# Designing a nanobody against a DUF211 domain-containing protein

The target is a DUF211 domain-containing protein, or possibly one domain of it.

Target sequence: MAKVRRLVLDVLKPHQPTILDLAVKLGDLEGVDGTDLVLNEIDNKVENIKITLEGPEINFDEVAAVIQESGGSIHSIDKVSTGSSLVEEANTPQDISARWMR

The site spans a helix (target F60, D61, A64 and Q68), the strand from S73 to I77, and nearby L12, V46 and V80.

The binder is a nanobody with three binding loops, CDR1 to CDR3. Numbering is sequential along each chain and follows no antibody scheme.

Starting nanobody: EVQLVESGGGLVQPGGSLRLSCTASGMIYFILSMGWYRQAPGNQRELAATINNGGLTEYADSVKGRFTISRDKNTVYLQMNSLKPEDTAVYYCHLNYLTKSLSQVDYWGQGTQVTVSS

A model of the two together, with the target as the first chain:
């Protein structure tokens, strides 16, 4: 079964917690190796951010829960990249280029 | 497979109130937002109100202060107070959701007539 290796989300959140606080919480999730949060737009009440998560097995339900617990909401999923199972998380040397897609 | 069951429309006098409801059912993995758009004869369909998965609401300027949107699980409600003749329209429930494969889909109801006249 293919695993989610990269997830790009468009998210609306309150000013608190900060994008750093949210990034740390997302990065602590099992199956997430790294996060990237970019502030796109800010107004008096909310921030629009782009969240990129990468890892061997990203669980959407857990990601959504962290975002919602932080008072945020998911506007859209901009990208989903999948790969092989955890046992074969890296492709063979001949097929390495298929691991990450944008 | 996905269905929207709409109710609550009808004929009302100016100044009156109506409450619309819309229940989504079927193969819905994650609701991104729900709400209503409205269309009067001769006009394009326009936003009336939406509520997203975090509870953030958006209203058209023409209904602010008079309409209130709320959501309970897969059901969304639009409380419409102080109705005016210009609110006369077909109100379409709108669902934006994710499938289990994380595909984002827009789905529209059949529409509910709201008529405000003496």
């Amino acid at each position: 079964m293919a695993k989610v290796r990269r997830l790009v989300l468009d998210v609306l959140k309150p000013h608190q917690p900060t994008i750093l606080d949210l990034a740390v919480k997302l990065g602590d999730l099992e199956g997430v190796d790294g996060t990237d949060l970019v502030l796109n737009e800010i107004d008096n009440k909310v921030e629009n951010i782009k969240i990129t998560l990468e890892g061997p097995e990203i669980n959407f339900d857990e990601v959504a829960a962290v975002i919602q617990e932080s008072g945020g909401s998911i506007h859209s999923i901009d990208k989903v990249s999948t790969g092989s199972s955890l046992v074969e998380e890296a492709n063979t040397p001949q097929d390495i280029s298929a691991r990450w897609m944008r | 497979e996905v269905q929207l069951v709409e109710s609550g429309g009808g004929l009302v006098q100016p100044g009156g109130s109506l409450r619309l409801s819309c229940t989504a059912s079927g193969m819905i993995y994650f609701i991104l937002s729900m709400g209503w758009y409205r269309q009067a004869p001769g006009n394009q369909r326009e936003l009336a109100a939406t509520i997203n998965n975090g509870g953030l609401t958006e209203y058209a300027d023409s209904v602010k202060g008079r309409f209130t949107i709320s959501r309970d699980k897969n059901t969304v409600y639009l409380q419409m107070n102080s109705l005016k003749p210009e609110d006369t329209a077909v109100y379409y429930c709108h669902l934006n959701y994710l499938t289990k494969s994380l595909s984002q889909v827009d789905y529209w109801g059949q529409g509910t007539q709201v008529t405000v006249s003496s």

All structures and effects on binding here are computed, not measured in a laboratory. Mutations are always in the binder, and each mutant is built from and compared with the reference, the best design so far.

## CDR2 and CDR3 along the strand

Binder G54 grazes target G72 and S73, while binder Q104 rests on target S76. What does G54->F + Q104->N do?

Result: The calculation strongly disfavors it and finds no reliable pose. A ring may crowd the glycine's position, or asparagine may be too short; the effects cannot be separated.

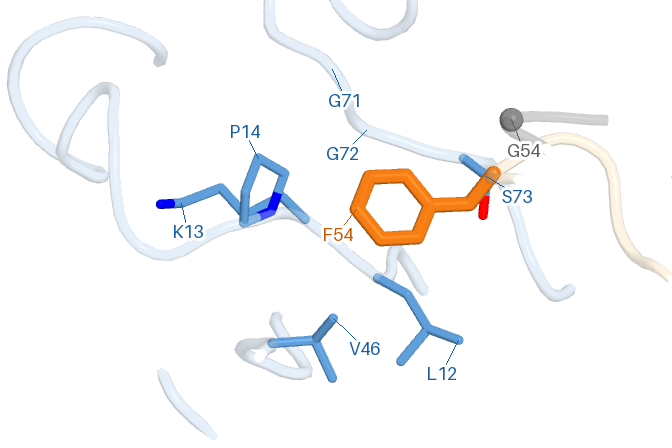
G54->F near target G72 and S73, with the old side chain gray, the new one orange and target residues blue. Only one of the repeated predictions is pictured each time, with dashes for its possible hydrogen bonds; only those that persist from model to model count as bonds in the text.

Binder N52 hydrogen-bonds to target S73, and binder Q104 lies against target S76. How does N52->T + Q104->T fare?

Result: It comes out far behind in the prediction, with no dependable placement. Threonine is shorter than either original and may reach neither partner.

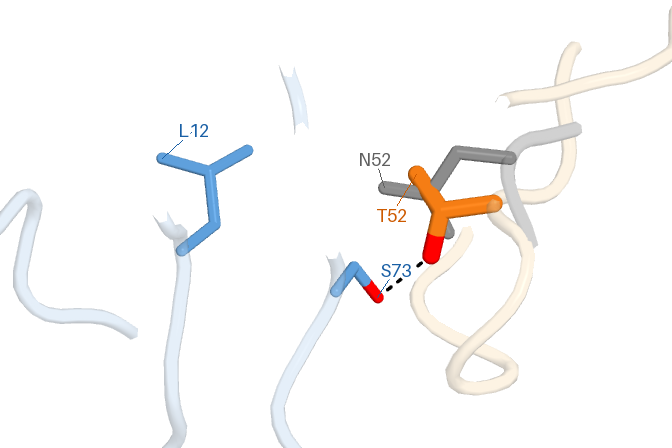
N52->T beside target L12 and S73.

Binder L102 sits on the hydrophobic patch of target F60, I77 and V80. What follows from L102->F?

Result: The prediction is about level, so leucine stays. Phenylalanine covers the same residues, suggesting that either hydrophobic shape suits. Elsewhere, binder N53 gains a backbone hydrogen bond to target Q68.

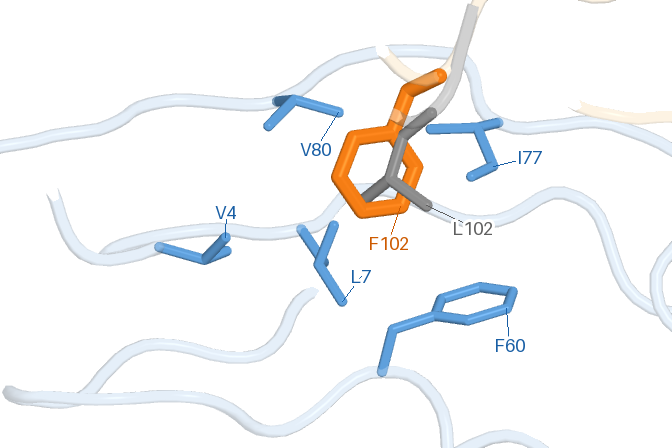
L102->F among target F60, I77 and V80.

In CDR2, N52 bonds to target S73, and L56 contacts target L12 and V46. What about N52->F + L56->Y?

Result: The calculation favors this mutant, which becomes the reference. Binder F52 gives up the hydrogen bond and lies against target H75, while binder Y56 keeps leucine's partners. Binder N53 and G54 gain backbone hydrogen bonds to target Q68 and S73, respectively. The rings may seat the loop better, though this comparison cannot divide the credit.

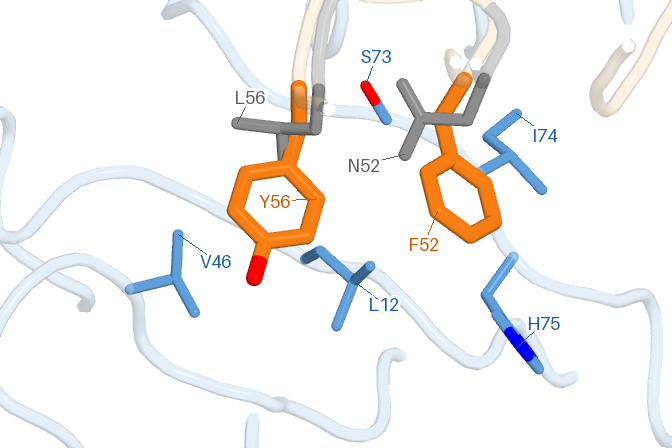
N52->F + L56->Y with target L12, V46, S73 and H75.

## The middle of CDR2 and the neighboring loops

Binder G54 now makes a backbone hydrogen bond to target S73. Where does G54->E land?

Result: Behind the reference in the prediction. Glutamate keeps that bond, touches target Q68, G72 and S73, and hydrogen-bonds to Q68, but binder N53 loses its own bond to Q68. The new contacts may not repay that loss and the cost of partly burying a charge.

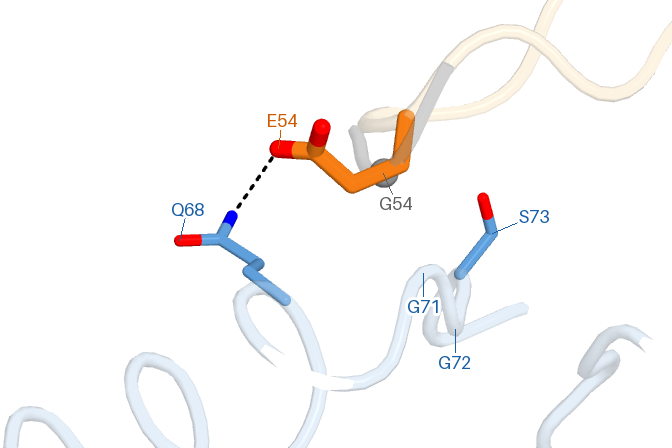
G54->E beside target Q68, G72 and S73.

Binder N53 lies on target S73 and I74, bonding to the I74 backbone and, through its own backbone, to target Q68. Binder L102 covers target F60, I77 and V80. How does N53->S + L102->G compare?

Result: It is heavily disfavored by the calculation, which cannot place it confidently. Serine may fall short of the strand, and glycine offers the hydrophobic patch no side chain.

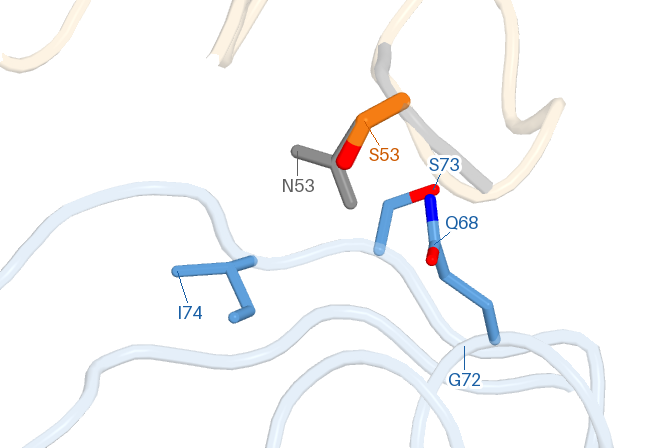
N53->S near target Q68, S73 and I74, overlaid on the reference pose.

Binder F52 leans on target H75, and binder L98 on target F60 and I77. What happens with F52->N + L98->V?

Result: The mutant falls far behind in the prediction, without a credible pose. The starting design accommodates N52, which casts suspicion on the shorter valine, but neither mutation is tested alone.

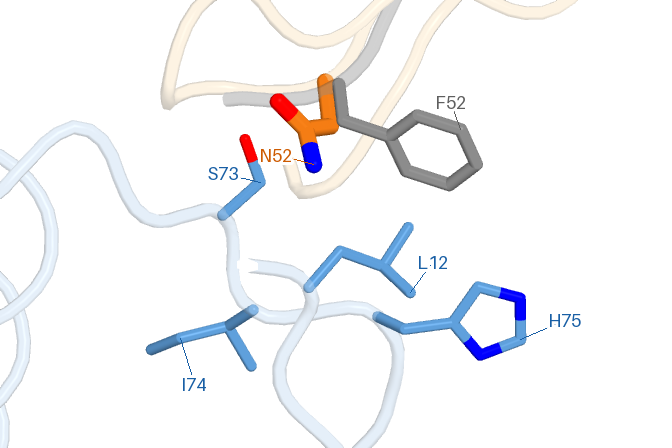
F52->N near target S73 and H75, overlaid on the reference pose.

In CDR1, Y29 contacts target F60 and D61 and hydrogen-bonds to D61. Binder N53 bonds to target Q68 and I74. What is the effect of Y29->R + N53->L?

Result: The calculation strongly disfavors the pair and leaves the pose uncertain. Arginine could pair with aspartate but lacks the aromatic ring, and leucine's side chain cannot hydrogen-bond. Either could be responsible.

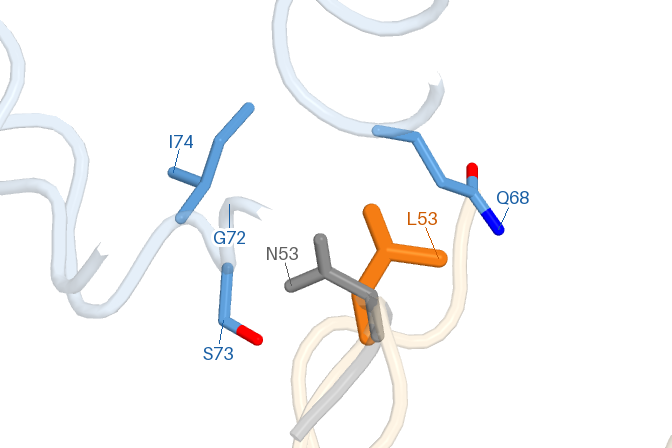
N53->L near target Q68, S73 and I74.

Binder N53 and G54 hydrogen-bond to the target strand at I74 and S73. How does N53->S + G54->N perform?

Result: It comes out far behind, and the prediction yields no trustworthy complex. Staying polar is not enough here, perhaps because the loop needs asparagine's reach at 53 or glycine's flexibility at 54.

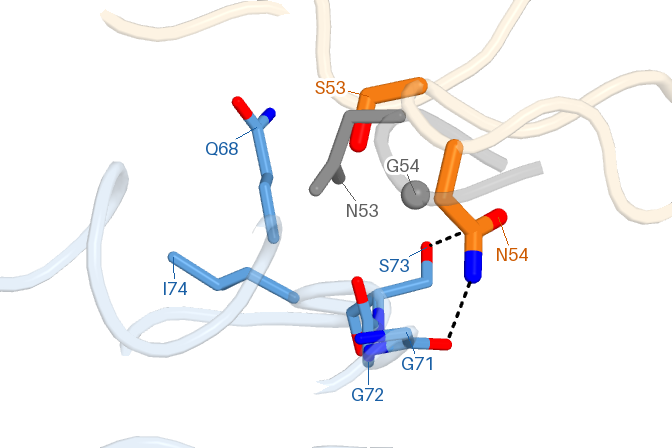
N53->S + G54->N beside target Q68, G72, S73 and I74.

The same binder residues face target Q68, S73 and I74. What does N53->M + G54->W give?

Result: This mutant is sharply disfavored by the calculation, with no convincing pose. Methionine removes the amide, and tryptophan may be too bulky so close to the strand.

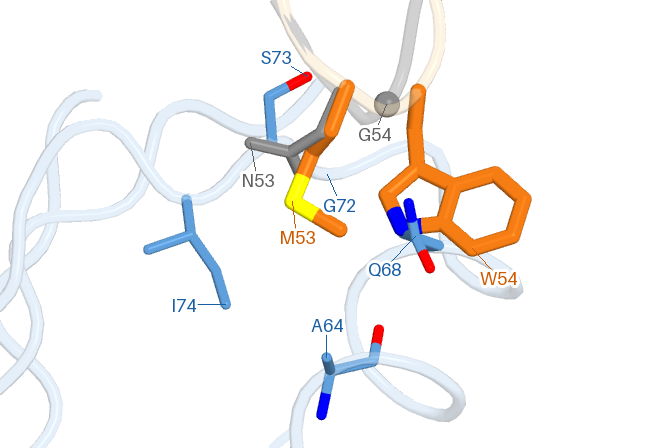
N53->M + G54->W near target Q68, G72, S73 and I74, overlaid on the reference pose.

## Around the strand and the flanking hydrophobic patches

In CDR1, L32 touches target I74. What does L32->I change?

Result: It comes out ahead in the prediction and becomes the reference. Isoleucine contacts both target I74 and H75, and binder Q104 gains a hydrogen bond to the H75 backbone. Branching nearer the backbone probably fits this strand better.

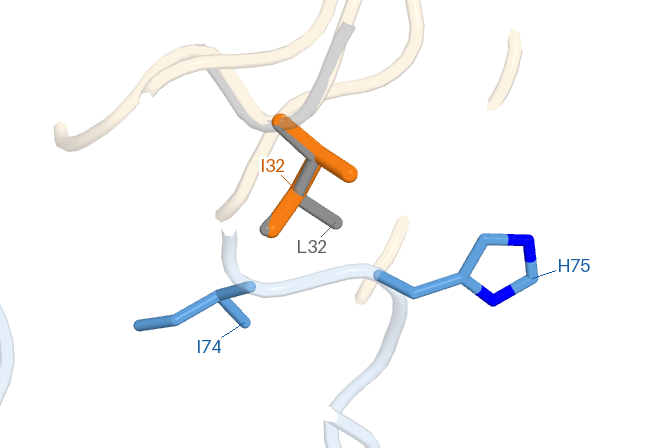
L32->I against target I74 and H75.

Binder Y56 rests on target L12 and V46. How does Y56->W fare?

Result: The calculation disfavors it. Tryptophan keeps target V46 but loses L12, and binder F30 loses contact with target Q68. The larger ring may shift the binder.

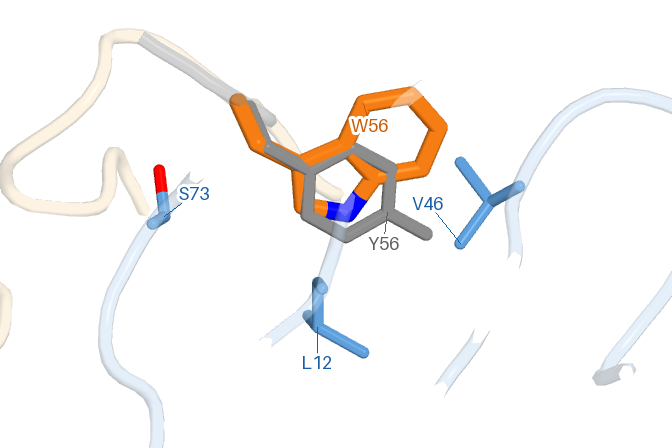
Y56->W near target L12 and V46.

With binder Y56 on target L12 and V46, what does the reversion Y56->L do?

Result: Leucine comes out behind in the prediction. It keeps both partners, and binder F52 even gains target L12, so the contacts do not explain the drop. This single mutation does show that tyrosine contributes to the reference's predicted advantage.

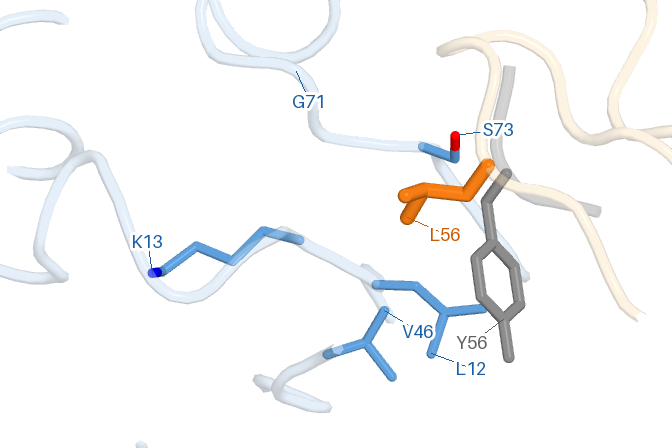
Y56->L near target L12 and V46.

In CDR3, N96 only brushes target H75. What comes of N96->R?

Result: It is disfavored by the calculation. Arginine still hardly meets target H75, while binder I32 loses target I74 and binder Q104 loses its bond to the H75 backbone. The long, charged side chain seems to disturb its neighbors.

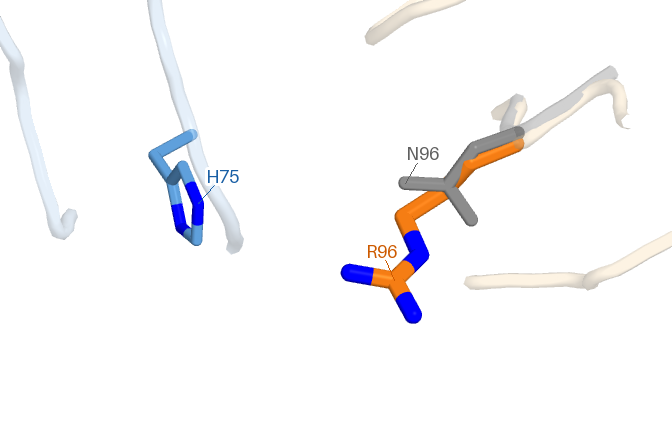
N96->R beside target H75.

Binder N53 bonds to target Q68 and I74, and binder L102 contacts target F60, I77 and V80. How does N53->Y + L102->G compare?

Result: The prediction puts it far behind and settles on no reliable pose. Tyrosine may crowd the strand while glycine uncovers the patch.

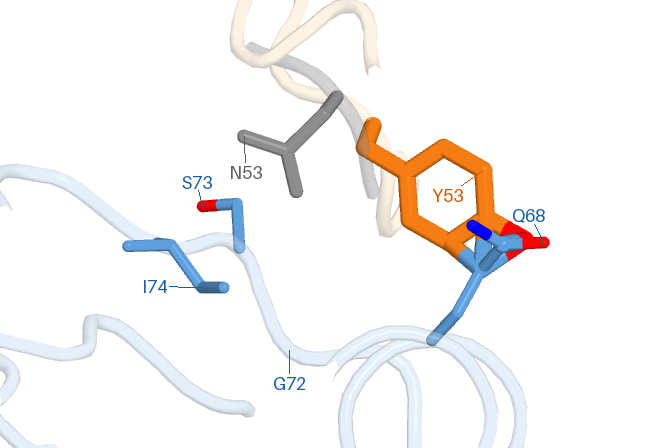
N53->Y near target Q68, S73 and I74.

Binder Y56 meets target L12 and V46, and binder L98 meets target F60 and I77. What about Y56->M + L98->R?

Result: The calculation strongly disfavors it, leaving its placement unresolved. Arginine brings charge to a hydrophobic surface, a likely cost, though losing the tyrosine may also matter.

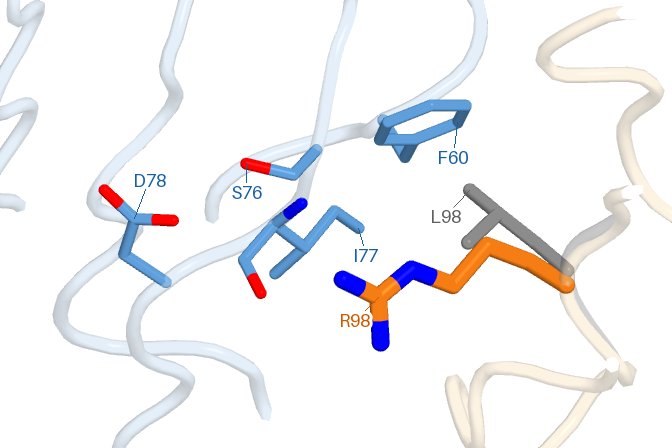
L98->R near target F60 and I77, overlaid on the reference pose.

## The whole interface

The best design carries L32->I + N52->F + L56->Y. It comes out far ahead of the start in the prediction, and its modelled interface is moderately confident.

Final nanobody: EVQLVESGGGLVQPGGSLRLSCTASGMIYFIISMGWYRQAPGNQRELAATIFNGGYTEYADSVKGRFTISRDKNTVYLQMNSLKPEDTAVYYCHLNYLTKSLSQVDYWGQGTQVTVSS

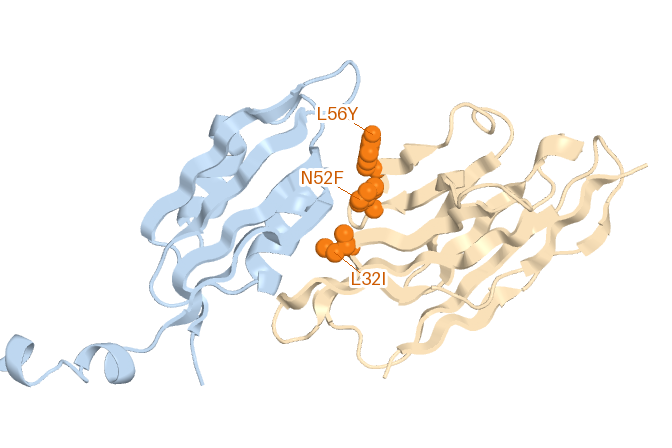
The final complex, with the target pale blue, the binder pale orange and side chains that differ from the start as orange spheres.

The predictions favor hydrophobic cover around a hydrogen-bonded strand. On the helix, binder Y29 meets target F60 and D61, and binder F30 covers target F60, A64, Q68 and I74. Binder L98 and L102 cover target F60 and I77, with phenylalanine about equal at 102. Along the strand, the calculation favors isoleucine at binder 32 and, together with Y56, phenylalanine at 52. Against target L12 and V46, tyrosine at 56 does better than leucine or tryptophan.

Binder N53, G54 and Q104 supply hydrogen bonds to the strand. Every mutant altering them comes out behind, although only G54->E is tested alone. The predictions argue against glutamate at 54 and arginine at 96 and, less certainly, against bulk at 53 or 54 and shortened or charged side chains facing target F60 and I77.